The target was a nuclear transport factor 2 family protein from Pseudomonadota. Its binding site combined a loop, strand and helix bearing both charged and hydrophobic side chains with a lysine-rich stretch near the C-terminus of the sequence shown.

Target sequence: MPDAAAVQKLADEIAIRALFDEYCLRLEINDFEEWLDLFTDDAVYEVFRRELTGRDEIRAMLSQAPHGVHIGGAARIEIDGDSAETVQNYQFIGEDPATSNAGWYYRTVVRTDDGWRIARTRVKMQKPKS

Starting antibody Fv: VH: QVQLVQSGAEVKKPGASVKVSCKASGYNFEDYGIHWVRQAPGQGLEWVGWIIPFVDLKFYAQKFRGRVTMTRDTSISTAYMELSRLRSDDTAVYYCARFLPIEPDDDDDNAPWGRGTLVTVSS VL: QAVLTQPPSVSGAPGQRVTISCTGSSSNMGILDNVHWYQQLPGTAPKLLIYENNKRQSGVPDRFSGSKSGTSASLAITGLQAEDEADYYCQSRFESRLDQVFGGGTQLTVL

The predicted pose of the binder on its target:
Amino acid sequence: MPDAAAVQKLADEIAIRALFDEYCLRLEINDFEEWLDLFTDDAVYEVFRRELTGRDEIRAMLSQAPHGVHIGGAARIEIDGDSAETVQNYQFIGEDPATSNAGWYYRTVVRTDDGWRIARTRVKMQKPKS
Amino acid sequence: QVQLVQSGAEVKKPGASVKVSCKASGYNFEDYGIHWVRQAPGQGLEWVGWIIPFVDLKFYAQKFRGRVTMTRDTSISTAYMELSRLRSDDTAVYYCARFLPIEPDDDDDNAPWGRGTLVTVSS
Amino acid sequence: QAVLTQPPSVSGAPGQRVTISCTGSSSNMGILDNVHWYQQLPGTAPKLLIYENNKRQSGVPDRFSGSKSGTSASLAITGLQAEDEADYYCQSRFESRLDQVFGGGTQLTVL
């Protein structure tokens, strides 16, 4: 019989993976404000050599991002109590194909009273071919 | 090697528009952001805005919002800045500048500037 | 009006050390904000000297250095040379990290 800590770790892993599924889905259906709800209030988002802090800065930059389809891939989740360090493959297929890219999301996620939320995201894009 | 070649000087009347081009060569255009900066005669540098060519994201200084448009054509590695409803105080040299790679792990710290494009607005 | 305040001019003799300050506020030069420094020789485009507070661009001599403390940044030039005579600008964010602003510029004269 798994002990209570092992059961909790499995439940947490399932919840964190569901959070990442919602990350991709909410972008696809133009629920950008609901996408922001996946983040903590003071979340940090690192992309394009910029560090965005808080929902207002994230909205200002990422609401202008190209439209398309985000596909989340394999995720490695390392849980430590009320936080987890994660990495996930991604592929973005742009409505404009020239904007398509792939890479990795490095995330810190944290347990809150309302469930798991994203506290930090670092986008590492696979370099375009020359 | 790495070059940013800007379009030539322009003379415009108040109320007109100007479109300045910035053709990049010697590197992968999509790996870097492009900044636009202007300098009025005898004055300091003024940031106009920024574009990330790869994903066509752009941000303009508040002073220029509503009058500036930044675009790019990745097939010819060229960025553009268009400024409308020109006034005499828009007279300046307009620079394009490449900054650090958009990927933070890339250690390339070469950040070249174009030579500038003089835009003169006079009646 | 300059959001980032630099002295309008500084001077030094060859071989001396000079510093150029750049003073902002928590809204444009907080703990997480990066400061960049540019040199502009007369009649030329600016060029990057220091990026991300204290990182020297590869082609820049090590007598140039940058630092940042609180809401203030500093460019130091040691072993001052005649060719250092130029205008120097700091750059940081404006109100959001998506916007940028330059300091008013500092004219360095080598005596």

HC and LC mark the binder's heavy and light chains, each numbered sequentially. All structures and binding outcomes described here were computed rather than measured.

In the starting model, HC CDR-H2 lay against target Phe48, Met61 and Pro66, while HC CDR-H3 engaged target Arg49, Lys124 and Met125. LC CDR-L3 met the target helix around Glu57. This design was the first running best.

The first candidate carried HC E103N/P104R in CDR-H3. Both original residues hydrogen-bonded to target Arg49 through their backbones, and HC Glu103 also touched target Lys124 and bonded to the Met125 backbone.

With the pair in place, predicted binding was about the same as for the running best, which was retained. HC Asn103 kept both hydrogen bonds but lost target Lys124. HC Arg104 formed a salt bridge with target Glu46 while bringing positive charge near Arg49, so gains and costs may have cancelled.

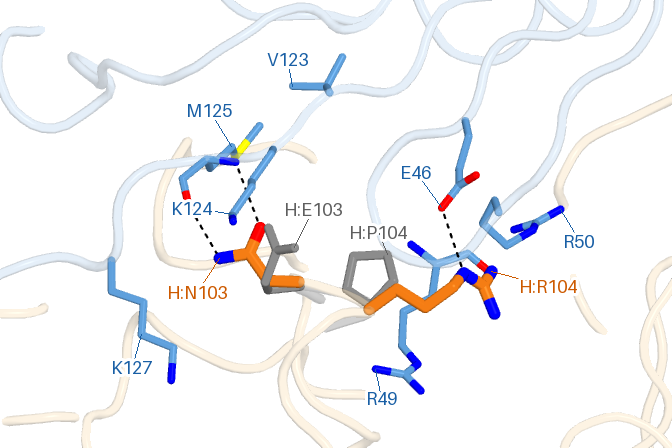
HC E103N/P104R near target Glu46, Arg49, Lys124 and Met125, with old side chains in gray, new ones in orange and target residues in blue. Dashes in these pictures mark polar contacts in a single prediction; the text goes by what most predictions agree on, which may be fewer bonds.

The next candidate combined HC V55I in CDR-H2 with LC R97V in CDR-L3. HC Val55 rested against target Phe48 and Pro66, while LC Arg97 hydrogen-bonded to target Thr53 and formed a salt bridge with Glu57.

After these replacements, the binder was predicted to bind more loosely, and neither was kept. No reliable bound structure emerged. Crowding by the larger isoleucine and loss of the salt bridge were both plausible causes, but could not be separated.

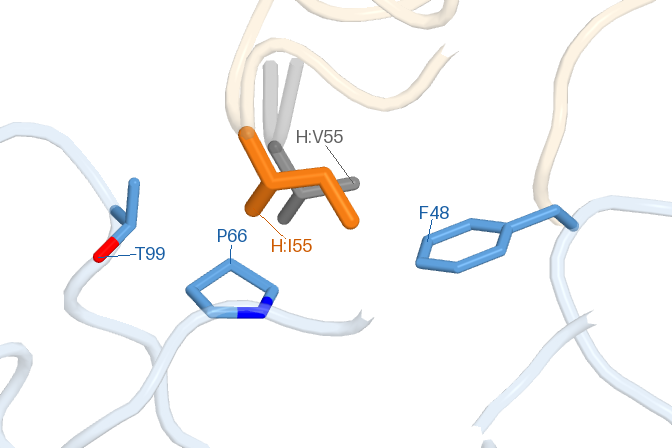
HC V55I laid onto the earlier design's pose, beside target Phe48, Pro66 and Thr99.

HC F54L changed a CDR-H2 phenylalanine that lay against target Asn101 and Met125.

When this replacement was made, predicted binding went up, and the candidate became the running best. HC Leu54 kept the contact with target Met125 and gave up Asn101. A smaller hydrophobic side chain may have fitted more comfortably beside the methionine, although no added contact explained the gain.

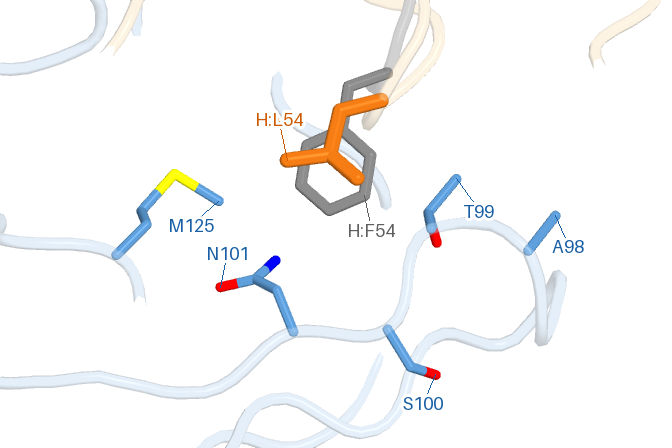
HC F54L beside target Asn101 and Met125.

HC L100D in CDR-H3 was then paired with LC L98V in CDR-L3. HC Leu100 leaned on target Arg49, and LC Leu98 covered target Leu52, Glu57, Ala60 and Met61.

Under this pair, the modelled interface became far weaker, and the candidate was dropped. Its placement on the target was uncertain. Aspartate might seem a natural partner for arginine, but it removed a nonpolar surface, while valine shortened the reach toward the helix. Either could have contributed.

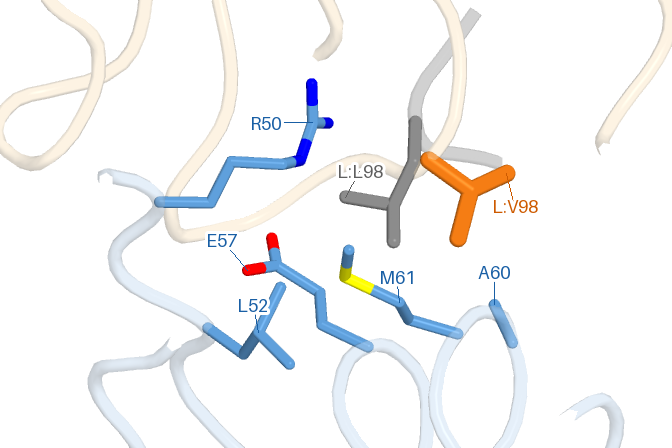
LC L98V superimposed on the earlier design's pose, near target Leu52, Glu57, Ala60 and Met61.

HC E103N was next tried alone. The glutamate still touched target Lys124 and hydrogen-bonded with Arg49 and the Met125 backbone.

Under this replacement, predicted affinity went down, so the glutamate stayed. HC Asn103 retained only its backbone bond to target Arg49. Losing contacts without gaining others may have been the cost, whereas in the earlier pairing with HC P104R, asparagine had still reached target Met125.

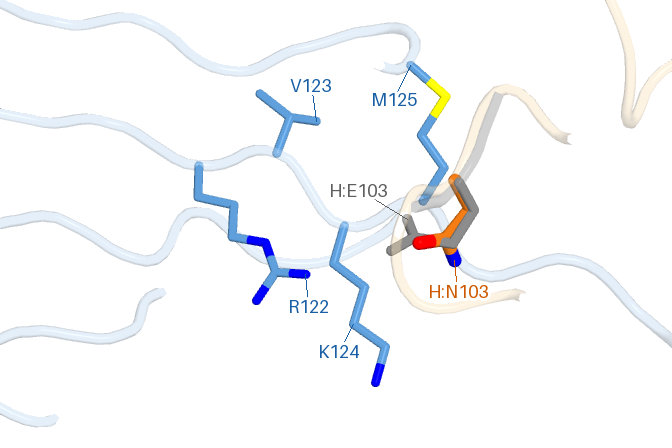
HC E103N beside target Lys124 and Met125.

In CDR-H1, HC D31Q replaced an aspartate that only grazed target Lys127 and Pro128.

With glutamine in place, computed binding was about the same as for the running best, and the replacement was not carried forward. HC Gln31 settled against target Pro128, but this peripheral contact apparently added little.

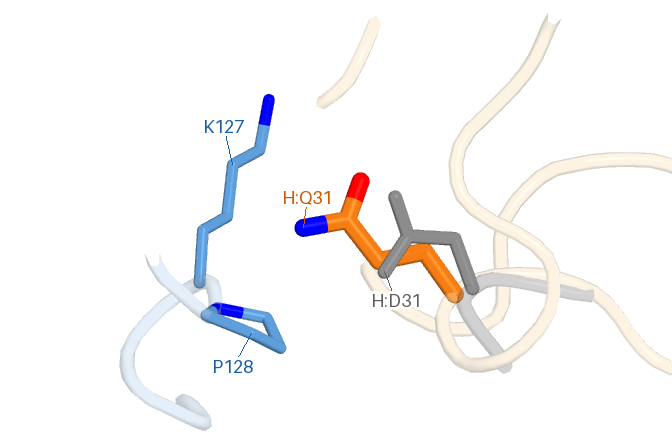
HC D31Q beside target Lys127 and Pro128.

HC V55Q changed the CDR-H2 valine that sat against target Phe48 and Pro66.

After this replacement, the binder was expected to bind far more loosely, and valine was retained. The model offered no dependable pose. A long, polar amide was probably a poor substitute for a compact hydrocarbon next to the phenylalanine and proline rings.

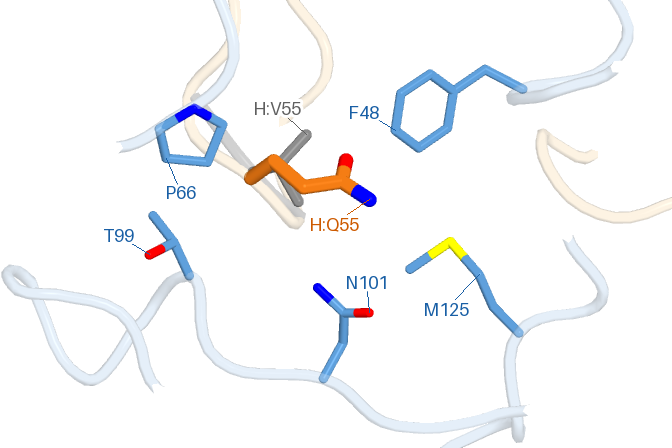
HC V55Q laid onto the earlier design's pose, near target Phe48, Pro66 and Asn101.

HC D31R reversed the charge of the CDR-H1 aspartate at the fringe of target Lys127 and Pro128.

When this change was made, predicted binding stayed put, as did the running best. HC Arg31 hydrogen-bonded to the target Gln126 backbone and lay against Pro128. Such contacts may only just have repaid the cost of ordering a flexible, positive side chain near a lysine.

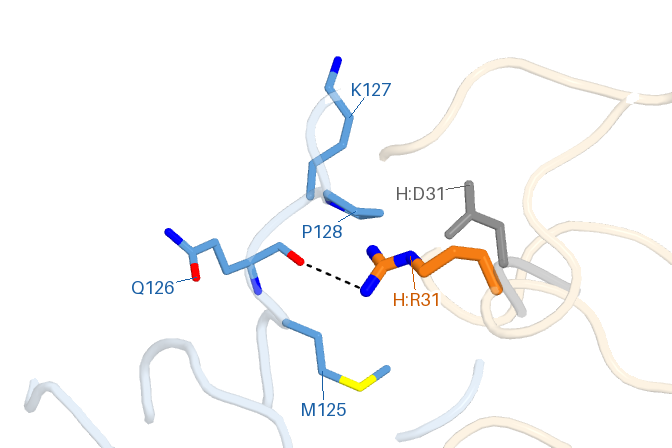
HC D31R beside target Gln126, Lys127 and Pro128.

LC S96G removed the side chain of a CDR-L3 serine that made only glancing contact with target Glu57.

Under this replacement, the modelled interface became stronger, and it joined HC F54L in the running best. The backbone of LC Gly96 now hydrogen-bonded to target Glu57. Glycine allows backbone angles that other residues disfavor, which may have let the loop turn toward the glutamate.

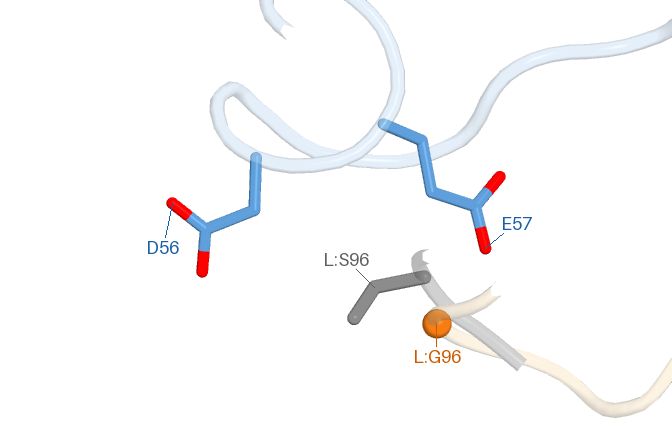
LC S96G beside target Asp56 and Glu57.

HC V55T exchanged a methyl group for a hydroxyl on the valine facing target Phe48 and Pro66.

Under this exchange, predicted affinity went down sharply, and the candidate was set aside. No trustworthy pose was available to inspect. Because threonine nearly matches valine in shape, the result suggested that polarity itself was costly here, perhaps because the hydroxyl would shed water without finding a new partner.

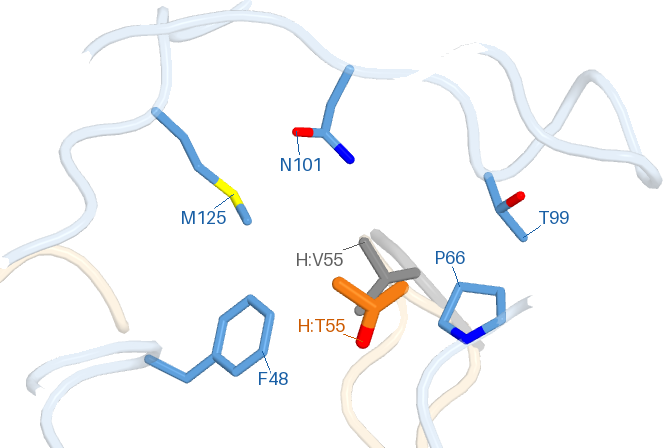
HC V55T superimposed on the earlier design's pose, near target Phe48 and Pro66.

Another candidate joined HC D31R to LC D33K in CDR-L1. HC Asp31 brushed target Lys127 and Pro128, while LC Asp33 had no consistent contact with the target.

With both in place, predicted binding was stronger than for the running best, and both were carried forward. HC Arg31 again reached target Pro128 and the Gln126 backbone, and LC Lys33 just reached target Glu51 and Thr53. Since HC D31R alone had changed little, swapping negative for positive charge near target Glu51 was a plausible source of the gain, though LC D33K was never tested alone.

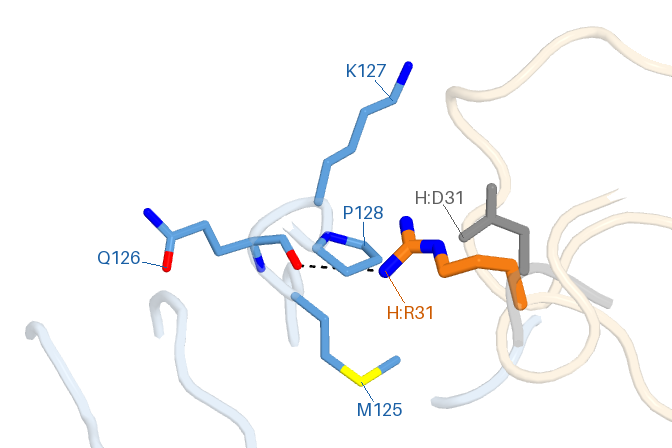
HC D31R beside target Met125, Gln126, Lys127 and Pro128.

HC L100N altered the CDR-H3 leucine that lay against target Arg49.

After this replacement, the binder was predicted to bind far more loosely, so leucine stayed. HC Asn100 scarcely reached target Arg49, HC Pro101 lost its backbone bond to that arginine, and HC Ile102 came away from target Phe48. Leucine's nonpolar bulk probably helped seat the whole loop, a reading consistent with the earlier candidate containing HC L100D.

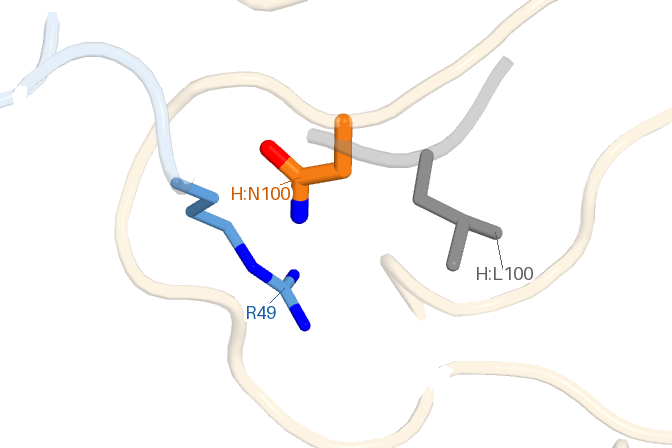
HC L100N beside target Arg49.

HC N28E/E30L changed two CDR-H1 residues. HC Asn28 lightly touched target Pro128, and HC Glu30 skimmed target Ala98.

When the pair was introduced, predicted binding went up, and this candidate became the running best. HC Glu28 hydrogen-bonded to target Ser130, while HC Leu30 and Leu54 both met target Pro128. HC Arg31 lost its bond to target Gln126 and sat near the like-charged Lys127. Better coverage of the target's tail probably outweighed those costs, but neither replacement could be credited alone.

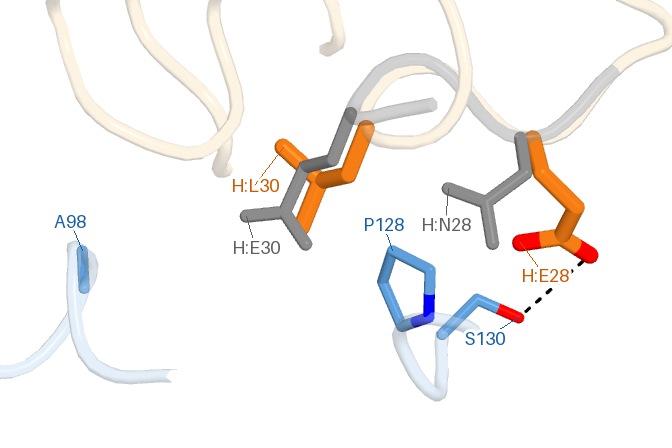
HC N28E/E30L near target Ala98, Pro128 and Ser130.

LC E52D shortened a CDR-L2 glutamate that formed a salt bridge with target Arg49.

Under this replacement, the modelled interface became neither stronger nor weaker, and the running best was unchanged. LC Asp52 made only marginal contact with target Arg49, while LC Leu98 gained contact with target Leu52. The salt bridge may have been worth little, or the added packing may have offset its loss.

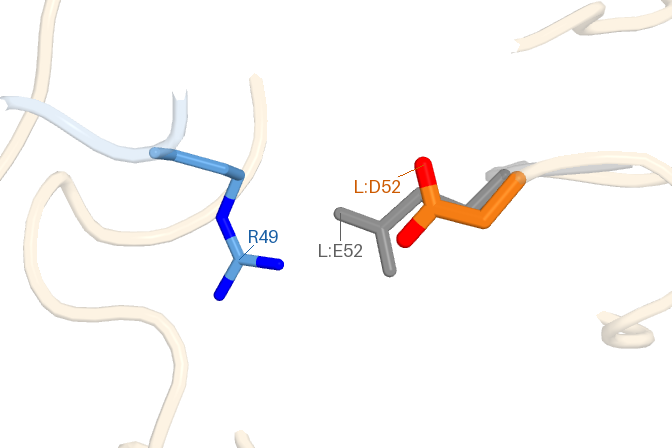
LC E52D beside target Arg49.

HC E103F put an aromatic ring in place of the CDR-H3 glutamate, which touched target Lys124 and Met125 and hydrogen-bonded with Arg49 and the Met125 backbone.

Under this replacement, predicted affinity held steady, and it was not adopted. HC Phe103 lost those hydrogen bonds but lay against target Met125, Lys127 and Pro128. Nearby HC aspartates gained salt bridges to target Lys127 and Arg49, while CDR-H1 and CDR-H2 lost some packing. One set of contacts appeared to have been traded for another of similar worth.

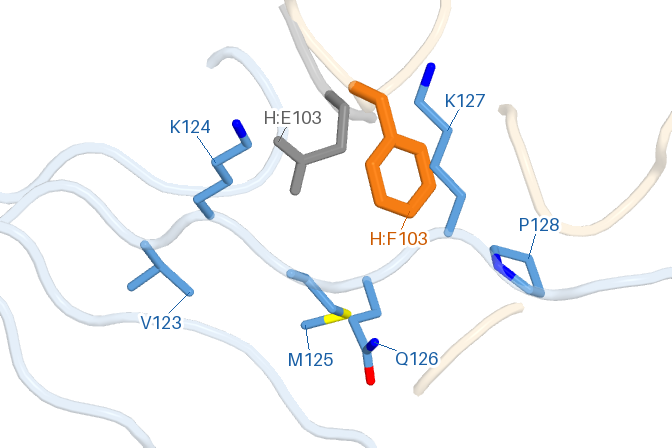
HC E103F beside target Lys124, Met125, Lys127 and Pro128.

The best design overall carried HC N28E/E30L/D31R/F54L and LC D33K/S96G. It was predicted to bind far better than the starting Fv, and its interface was modelled with confidence.

Final sequence: VH: QVQLVQSGAEVKKPGASVKVSCKASGYEFLRYGIHWVRQAPGQGLEWVGWIIPLVDLKFYAQKFRGRVTMTRDTSISTAYMELSRLRSDDTAVYYCARFLPIEPDDDDDNAPWGRGTLVTVSS VL: QAVLTQPPSVSGAPGQRVTISCTGSSSNMGILKNVHWYQQLPGTAPKLLIYENNKRQSGVPDRFSGSKSGTSASLAITGLQAEDEADYYCQSRFEGRLDQVFGGGTQLTVL

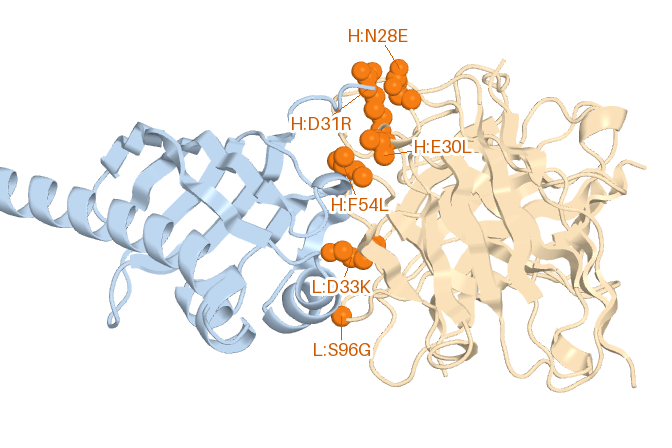
The whole final complex, with the target in pale blue, the binder in pale orange and side chains that differ from the start as orange spheres.

For this target, the predictions favored a hydrophobic center: HC Val55 against target Phe48 and Pro66, supported by HC Trp50, Ile52 and Leu57, with leucine preferred to phenylalanine at HC position 54. Target Arg49 was best met by HC Leu100 and hydrogen bonds from the CDR-H3 backbone, while LC Leu98 covered target Ala60 and Met61.

Around that center, they favored glycine at LC position 96 for a backbone bond to target Glu57. Lysine at LC position 33, introduced with HC Arg31, formed a salt bridge with target Glu51 in the final model. HC Glu28 and Leu30 together gave the target's tail a hydrogen-bond partner at Ser130 and a nonpolar surface at Pro128.

HC position 31 and LC position 52 tolerated the replacements tried, and HC position 103 accepted phenylalanine but not asparagine alone. The changes most clearly to avoid were polar side chains at HC positions 55 and 100, where even residues of similar size greatly weakened predicted binding.